The target is an HNH endonuclease from Holdemanella.

Target sequence: MYKSKRSQATDIDLKTRKLVKERDQMCIFCGSTYRIELAHTILSRNNGGLGCEKNLVCACQRCHRIMDSESPKGKKLREIAIKYLERIYGNIDESEVKYNAKSK

Starting nanobody, numbered sequentially along the chain: QVQLAETGGGLVQPGGARTLSCAASESISGRFFLGWYRQAPGKPRELVAEILRRLPIKYGDSLKGRFTISRDNAANTVNLQMNNLAPEDTALYYCNAMKISLDGDGDYWGQGTQVTVSS

Computed backbone of the complex, before any changes:
């Protein structure tokens, strides 16, 4: 099945998945190793966020759902995850993690 | 609240070595960024070394090769081995721990331990 170029860029390939899991080892919020998901962080998948290590954190299913919610708690978790990534990589400009059709 | 207590500072001859230790009041396992910073009088605080999980250790630009950070989970300490010390290494050395959790983030600092390298 053909995926669009945008879907290919925002999906998380196997190499990136392994890298992020080795980096984080657990849910960054609660420390759980159960049902770990990779959460788009700086920029959501729906807003063109790339499936790259600078845009992803490990989060268990529960923390990921909270993080993606519109609640004050969800916004706070997203801010915490952004601080986490920026501590690792330095400042991350949104353009670094955004799908750009012309860069192909 | 995480409390951090640094030990190991003091006066050192040029070329000497010193190990700083930071004891934490609670477990400093995998959810903490752990690091050492230093501040000389009149200068901004600067990174010396930082550990996060299994990531490559991050060192301050001019400090690699001379300084080594390590974590002892059993003793609940983070240690800084400093070798070949020079007068420019004179500073107040601070332990830092940043915890990430569901309830927010905590950024904790020790009171610092002075290292003075005689000129």
């Amino acid at each position: 099945m053909y995926k669009s170029k945008r879907s290919q860029a925002t999906d998380i390939d196997l190499k990136t998945r392994k890298l992020v899991k080795e980096r984080d080892q657990m849910c960054i919020f609660c420390g759980s190793t159960y049902r770990i998901e990779l959460a788009h962080t700086i920029l959501s998948r729906n807003n063109g966020g790339l499936g790259c290590e600078k845009n992803l954190v490990c989060a268990c299913q529960r923390c990921h759902r909270i993080m993606d919610s519109e609640s004050p708690k969800g916004k706070k978790l997203r801010e915490i995850a952004i601080k986490y990534l920026e501590r690792i990589y330095g400042n991350i400009d949104e353009s670094e993690v955004k799908y750009n059709a012309k860069s192909k | 609240q995480v409390q951090l207590a640094e030990t190991g500072g003091g006066l050192v001859q040029p070329g000497g070595a010193r190990t700083l230790s930071c004891a934490a009041s609670e477990s400093i396992s995998g959810r903490f960024f752990l690091g050492w910073y230093r501040q000389a009088p009149g200068k901004p605080r600067e990174l010396v070394a930082e550990i996060l999980r299994r990531l490559p250790i991050k060192y301050g630009d001019s400090l690699k090769g001379r300084f080594t950070i390590s974590r002892d989970n059993a003793a609940n300490t983070v240690n800084l081995q400093m070798n070949n010390l020079a007068p420019e290494d004179t500073a107040l050395y601070y332990c830092n721990a940043m915890k990430i959790s569901l309830d927010g983030d905590g950024d904790y600092w020790g009171q610092g331990t002075q290292v003075t390298v005689s000129s």

All structures here are modeled, so every effect on binding is a prediction rather than a measurement.

## Glutamine at 105

What happens if the binder's CDR3 gives up a charge, with aspartate 105 to glutamine? The score is essentially unchanged. Asp105 forms a salt bridge with Lys83 on a target helix, whereas neutral glutamine only grazes that lysine. The bridge seems dispensable here, and the starting design remains the current lead.

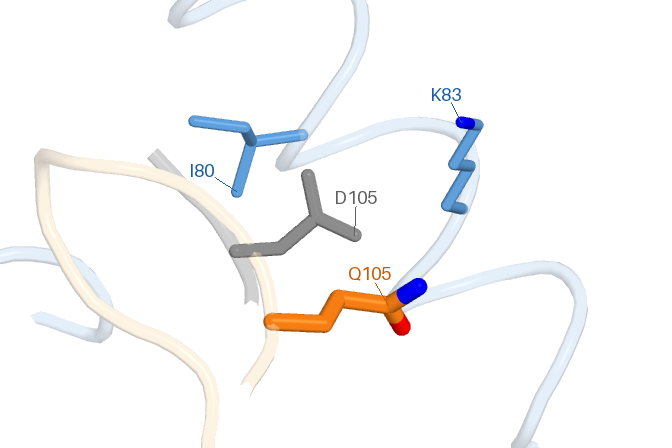
Aspartate 105 to glutamine near Ile80 and Lys83, with the old side chain gray, the new one orange and the target's residues blue. Throughout, dashed lines are the polar contacts of just the one model drawn; only those that persist from model to model count as bonds in the text.

## Histidine at 52

How does leucine 52 to histidine, in CDR2, fare? It is computed to be neutral, and is not kept. Leucine rests against the target's Tyr84 and Ile88, while the more polar histidine just brushes Tyr84. A new backbone hydrogen bond from the binder's Asp103 to the target's Lys76 may offset the lost packing.

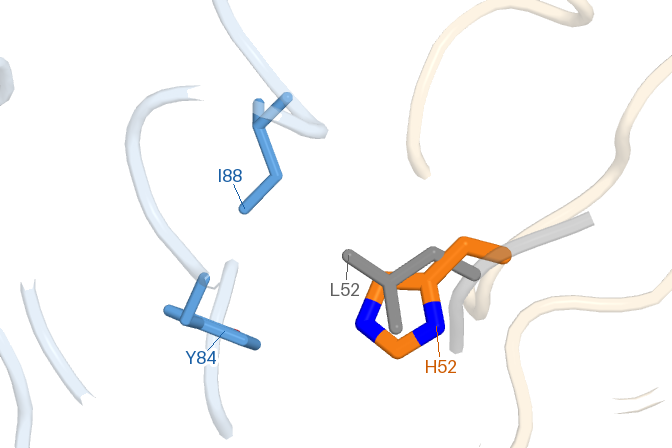
Leucine 52 to histidine, with the target's Tyr84 and Ile88.

## Glutamate at 105

Does a longer acid, aspartate 105 to glutamate, make a difference? By the score, it ties with the current lead, which stays. Glutamate keeps the negative charge, but here it lies against the target's Lys83 without forming the salt bridge, an apparently even exchange.

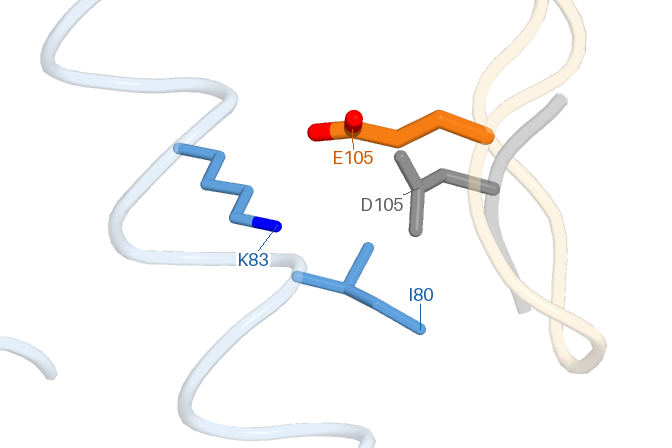
Aspartate 105 to glutamate, beside the target's Ile80 and Lys83.

## Lysine at 50

What about reversing a CDR2 charge, glutamate 50 to lysine? The computed effect is negligible, so Glu50 stays. Its salt bridge to the target's Arg87 gives way to lysine packing against Arg87 and Ile88. The binder also loses Leu55's contact with the target's Arg23 and Lys58's hydrogen bond to the Arg87 backbone. Lysine's long hydrocarbon stem may compensate, though the contacts do not fully explain the tie.

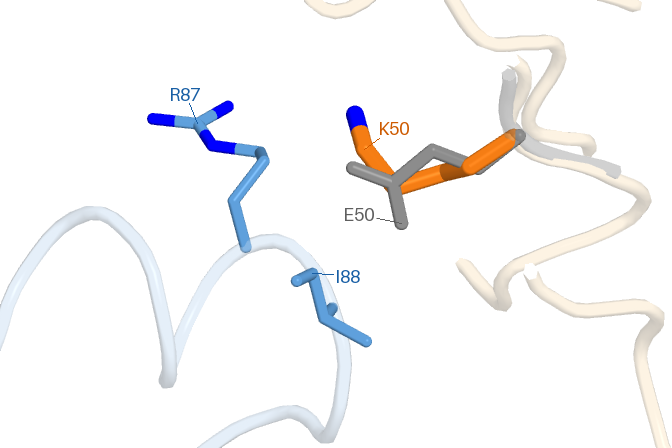
Glutamate 50 to lysine near the target's Arg87 and Ile88, with the old binder laid onto the new pose.

## Glycine at 54

Suppose a CDR2 side chain is removed, arginine 54 to glycine: what follows? The mutant scores about level and is set aside. Arginine only skims the target's Glu22 and Gln25, and glycine is similarly peripheral, also brushing Arg23. The binder's Arg53 and Lys58 lose hydrogen bonds to the target backbone, while its Asp103 gains one to Lys76. The arginine side chain appears to contribute little.

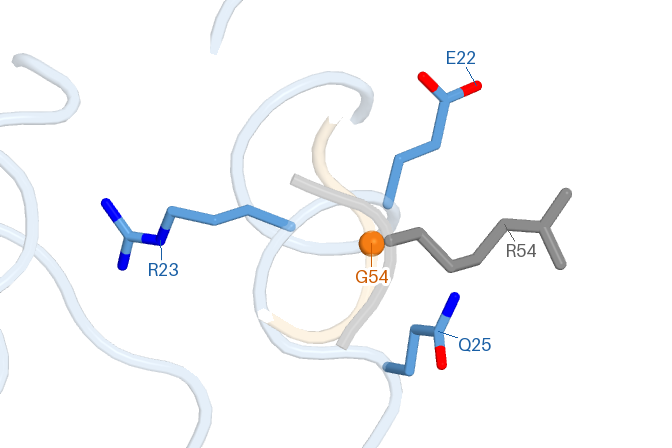
Arginine 54 to glycine, with the target's Glu22, Arg23 and Gln25.

## Serine at 105

And if the side chain is small and polar, aspartate 105 to serine? This is computed to make no real difference, leaving the current lead in place. Serine hardly reaches the target's Lys83, and the salt bridge disappears. With glutamine, glutamate and serine all tolerated, the position seems undemanding.

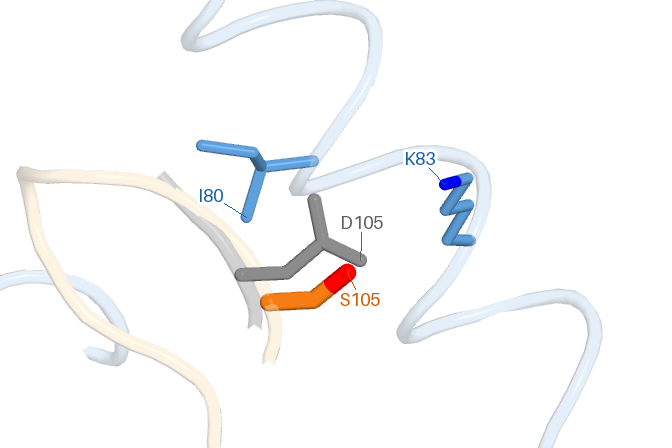
Aspartate 105 to serine, near the target's Ile80 and Lys83.

## Positions 32, 54 and 105

What comes of combining phenylalanine 32 to asparagine, arginine 54 to lysine and aspartate 105 to glutamate? The mutant is superior by the score and becomes the current lead, with all three mutations.

Position 32, in CDR1, has no lasting target contact before or after, and Lys54 only brushes the target's Gln25. Glu105 now both packs against the target's Lys83 and forms a salt bridge with it. The binder also gains hydrogen bonds from Arg53 to the backbone of the target's Arg23, and from the Asp103 backbone to Lys76. No one mutation can take the credit, especially as Glu105 alone was neutral.

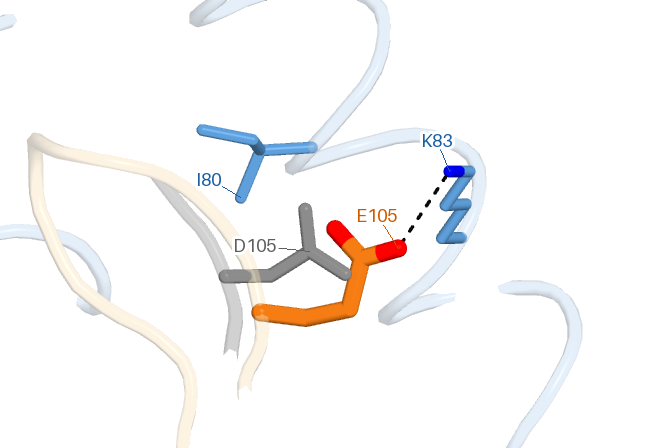
Aspartate 105 to glutamate in the triple mutant, with the target's Ile80 and Lys83.

## Phenylalanine at 100

How does an aromatic ring in CDR3, isoleucine 100 to phenylalanine, perform? It is computed to be favorable and joins the current lead. Isoleucine contacts the target's Ile80 and Tyr84, and phenylalanine extends that reach to Lys83 and Arg87. A broad ring suits this helical face, where even the charged residues offer hydrocarbon stems. The extra coverage probably outweighs the loss of a hydrogen bond from the binder's Arg53 to Tyr84.

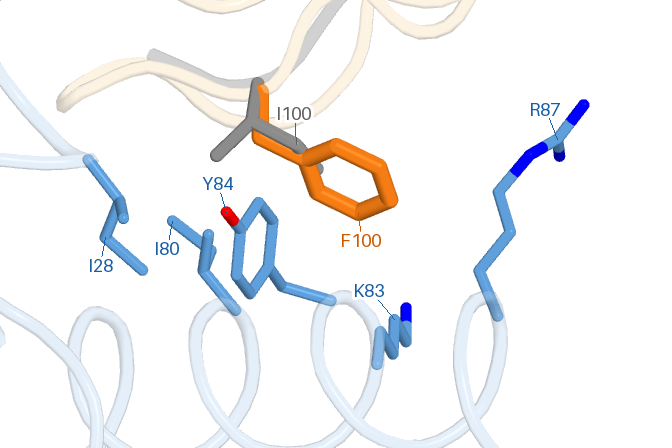
Isoleucine 100 to phenylalanine, among the target's Ile28, Ile80, Lys83, Tyr84 and Arg87.

## Tryptophan at 53

What does a ring do in CDR2, with arginine 53 to tryptophan? The score hardly moves, and the mutation is dropped. Arginine hydrogen-bonds to the backbone of the target's Arg23 and Asp24 and lies against Asp24 and Gln25. Tryptophan packs and hydrogen-bonds only with Gln25. The binder's Ser29 picks up the target's Met26, while its Arg31 and Phe100 lose Cys30 and Ile80 respectively. Gains and losses seem to cancel.

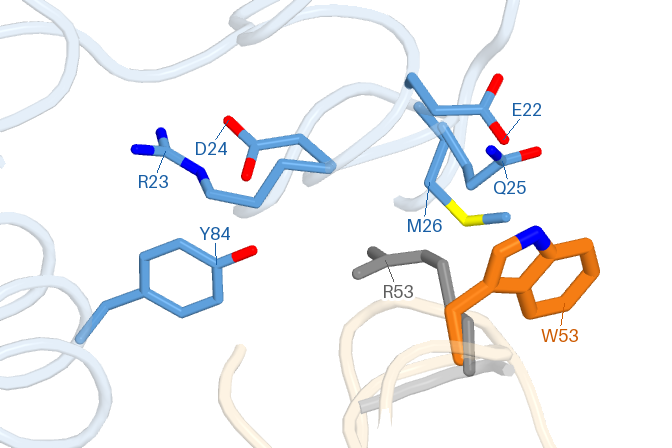
Arginine 53 to tryptophan, with the target's Glu22 through Met26 and Tyr84.

## Glycine at 53

What if the same position has no side chain, arginine 53 to glycine? This mutant proves superior by the score and takes over as the current lead. Arginine's hydrogen bonds vanish, and glycine only skims the target's Glu22, Arg23 and Gln25.

Its neighbors, however, engage: the binder's Leu52 packs against Arg23, its Lys54 makes a backbone-to-backbone hydrogen bond with Glu22, and its Ser29 meets Met26. Lost are the binder's Arg31 contact with Cys30 and its Lys58 bond to Arg87. Glycine's small size and flexibility may let CDR2 settle against the target in a way that neither arginine nor tryptophan allows.

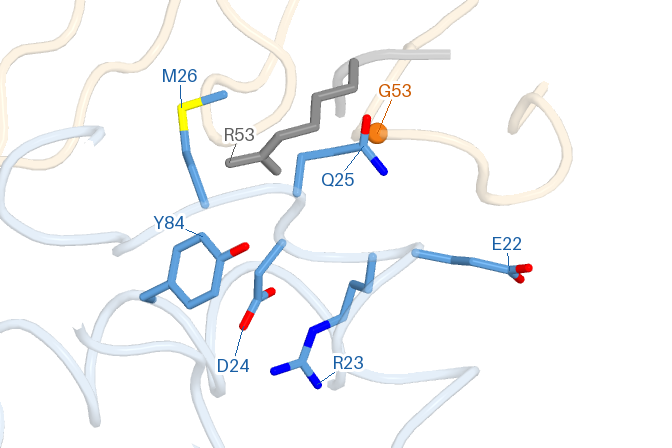
Arginine 53 to glycine, with the target's Glu22 through Met26 and Tyr84.

## Glutamate at 33

How does an acid in CDR1, phenylalanine 33 to glutamate, turn out? It is computed to be strongly unfavorable and is discarded. Phe33 lies against the target's Tyr84, Arg87 and Ile88, whereas the mutant cannot be placed on the target with confidence. Although glutamate could in principle pair with Arg87, this largely nonpolar patch probably needs the ring's surface and penalizes a buried charge.

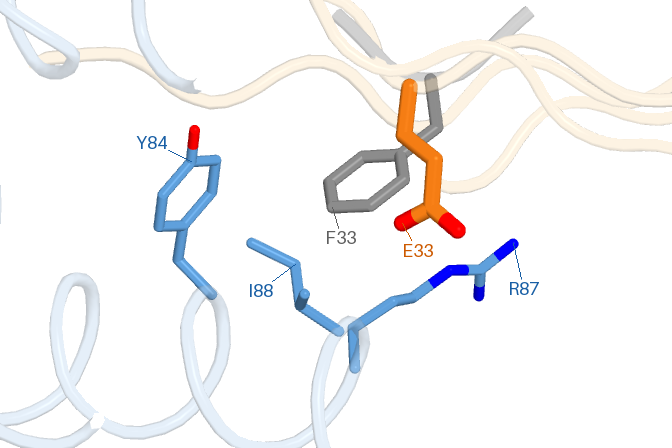
Phenylalanine 33 to glutamate, with the target's Tyr84, Arg87 and Ile88.

## Phenylalanine at 31

Also in CDR1, what is the effect of arginine 31 to phenylalanine? The mutation is computed to be favorable and is carried into the current lead. Arginine contacts the target's Met26, Ile28 and Gly31 and hydrogen-bonds to the Ile28 backbone, yet phenylalanine holds no persistent contact. The binder's Ser29 also leaves Met26, while its Asn32 now rests on the target's Tyr84. A CDR1 rearrangement may be responsible, but the contacts alone do not account for the gain.

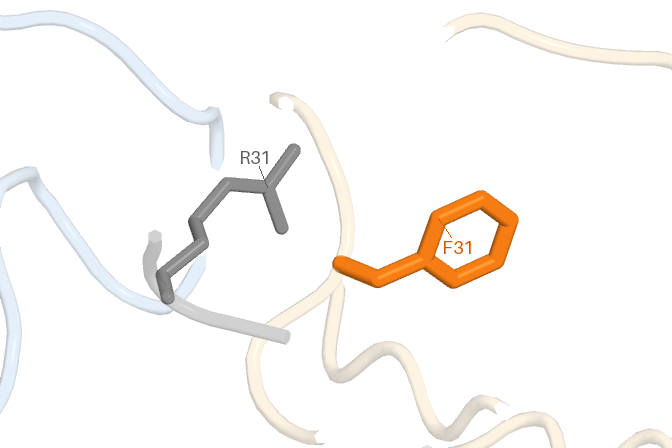
Arginine 31 to phenylalanine, with the old binder laid onto the new pose and no target residue close enough to be drawn.

## Glycine at 102

What results from trimming CDR3, leucine 102 to glycine? The mutant is far inferior by the score, so Leu102 stays. Leucine packs against Phe29 in a target loop and Leu77 in a target helix, and its backbone hydrogen-bonds to that of Phe29. With glycine, no reliable binding pose emerges. Glycine could still make the backbone bond, so the likely loss is the hydrophobic side chain that holds the loop in position.

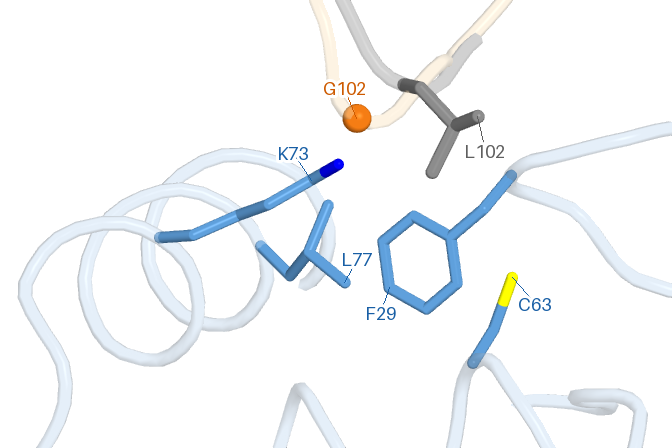
Leucine 102 to glycine, with the target's Phe29, Cys63, Lys73 and Leu77.

## Positions 55, 98 and 102

What happens when leucine 55 to threonine, methionine 98 to lysine and leucine 102 to glycine come together? The combination is computed to be highly unfavorable, and none is kept.

The binder shifts on the target. Thr55 only grazes the target's Arg23, where leucine packed, and Lys98 loses methionine's contact with Arg87. Gly102 gives up Phe29 and merely brushes Lys73 and Leu77. The binder's Asn32, Leu52 and Lys54 lose contacts too. Since Gly102 alone is very damaging, this mutant cannot tell us what the other two mutations cost.

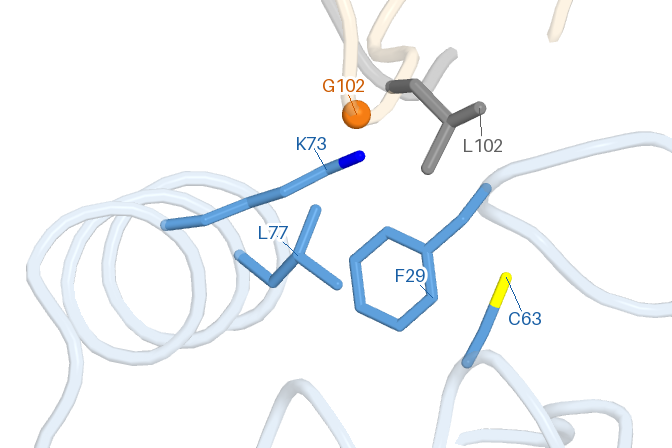
Leucine 102 to glycine in the triple mutant, with the target's Phe29, Cys63, Lys73 and Leu77.

## Threonine at 55

How does leucine 55 to threonine do by itself? By the score it is markedly inferior, and the current lead stands. The shorter, more polar threonine loses leucine's packing against the target's Arg23. Next door, the binder's Lys54 lets go of Glu22 and Gln25, and its Phe100 leaves Lys83. New contacts from the binder's Leu52, Phe100 and Leu102 to Tyr84, Ile80 and Cys63, respectively, do not compensate. Leu55 probably secures this edge of CDR2.

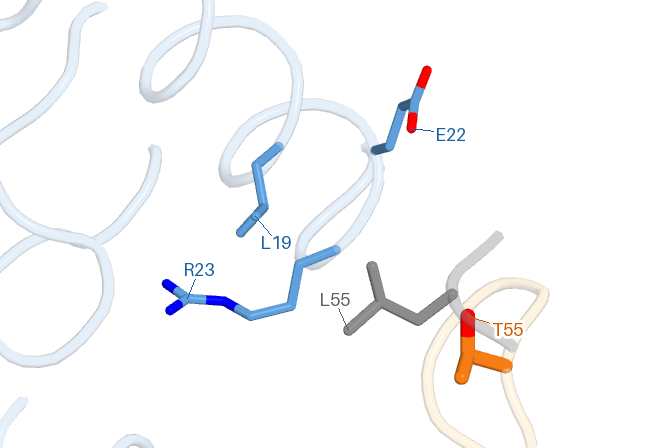
Leucine 55 to threonine, with the target's Leu19, Glu22 and Arg23.

## Arginine at 101

What does a long, charged side chain in CDR3 bring, with serine 101 to arginine? It is computed to be very unfavorable, and Ser101 is retained. Serine only skims the target's Ile28, Phe29 and Ile80, while arginine hydrogen-bonds to the Ile28 backbone and packs against Phe29 and Cys30. These added contacts do not explain the decline. One possibility is the cost of fitting a bulky charge into nonpolar surroundings.

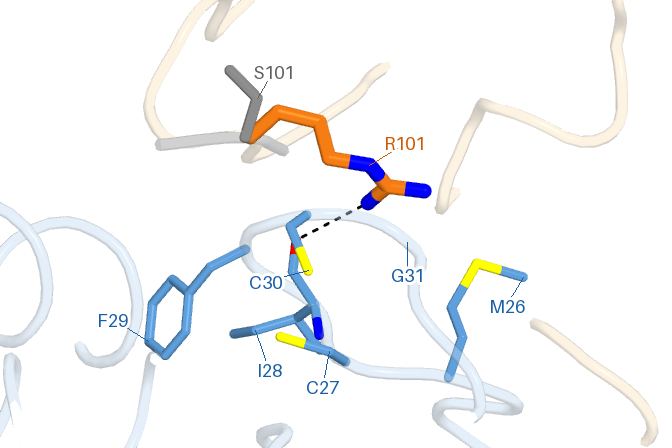
Serine 101 to arginine, along the target's Met26 through Gly31.

## Lysine at 56

What about proline 56 to lysine, in CDR2? The mutant comes out far inferior by the score and is not adopted. Neither residue keeps a steady contact with the target, so contacts offer no explanation. Proline restricts the backbone, and it may hold the loop in a shape that presents the neighboring Leu55.

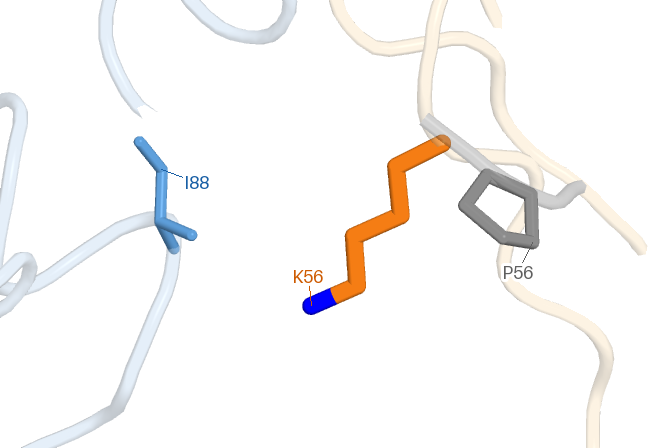
Proline 56 to lysine, with the target's Ile88.

## What the target asks of a binder

The best design overall is the current lead, which carries Phe31, Asn32, Gly53, Lys54, Phe100 and Glu105. It is far superior to the start by the score, and its interface is modeled with confidence.

Final sequence: QVQLAETGGGLVQPGGARTLSCAASESISGFNFLGWYRQAPGKPRELVAEILGKLPIKYGDSLKGRFTISRDNAANTVNLQMNNLAPEDTALYYCNAMKFSLDGEGDYWGQGTQVTVSS

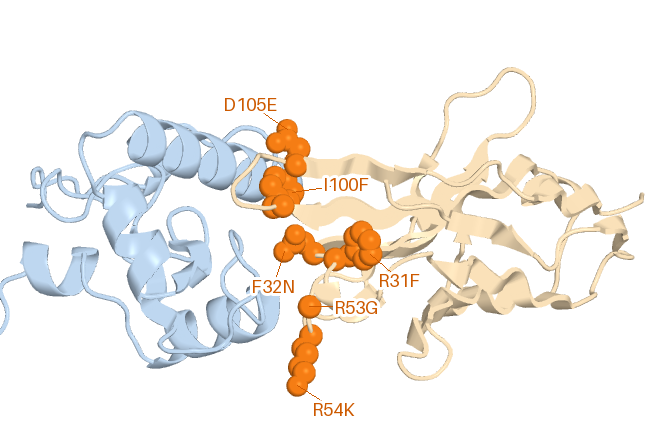
The whole final complex, with the target pale blue, the binder pale orange and the side chains that differ from the start as orange spheres.

The predictions favor nonpolar side chains at the main contacts. The binder's Phe33 and Phe100 cover the target helix bearing Lys83, Tyr84, Arg87 and Ile88, supported by Asn32, Leu52 and Met98. Its Leu102 engages the target's Phe29 and Leu77, and its Leu55 rests on Arg23.

Around these contacts, they favor glycine at binder position 53, which accompanies a backbone bond from Lys54 to the target's Glu22. They also prefer phenylalanine to arginine at 31, serine to arginine at 101 and proline to lysine at 56, for less certain reasons. The binder's Glu50 and Glu105 form salt bridges with the target's Arg87 and Lys83, but both positions tolerated substitution in the starting design.

What the predictions argue against is an acid at binder position 33, a smaller replacement for the leucine at 55 or 102, and a long positive side chain at 56 or 101.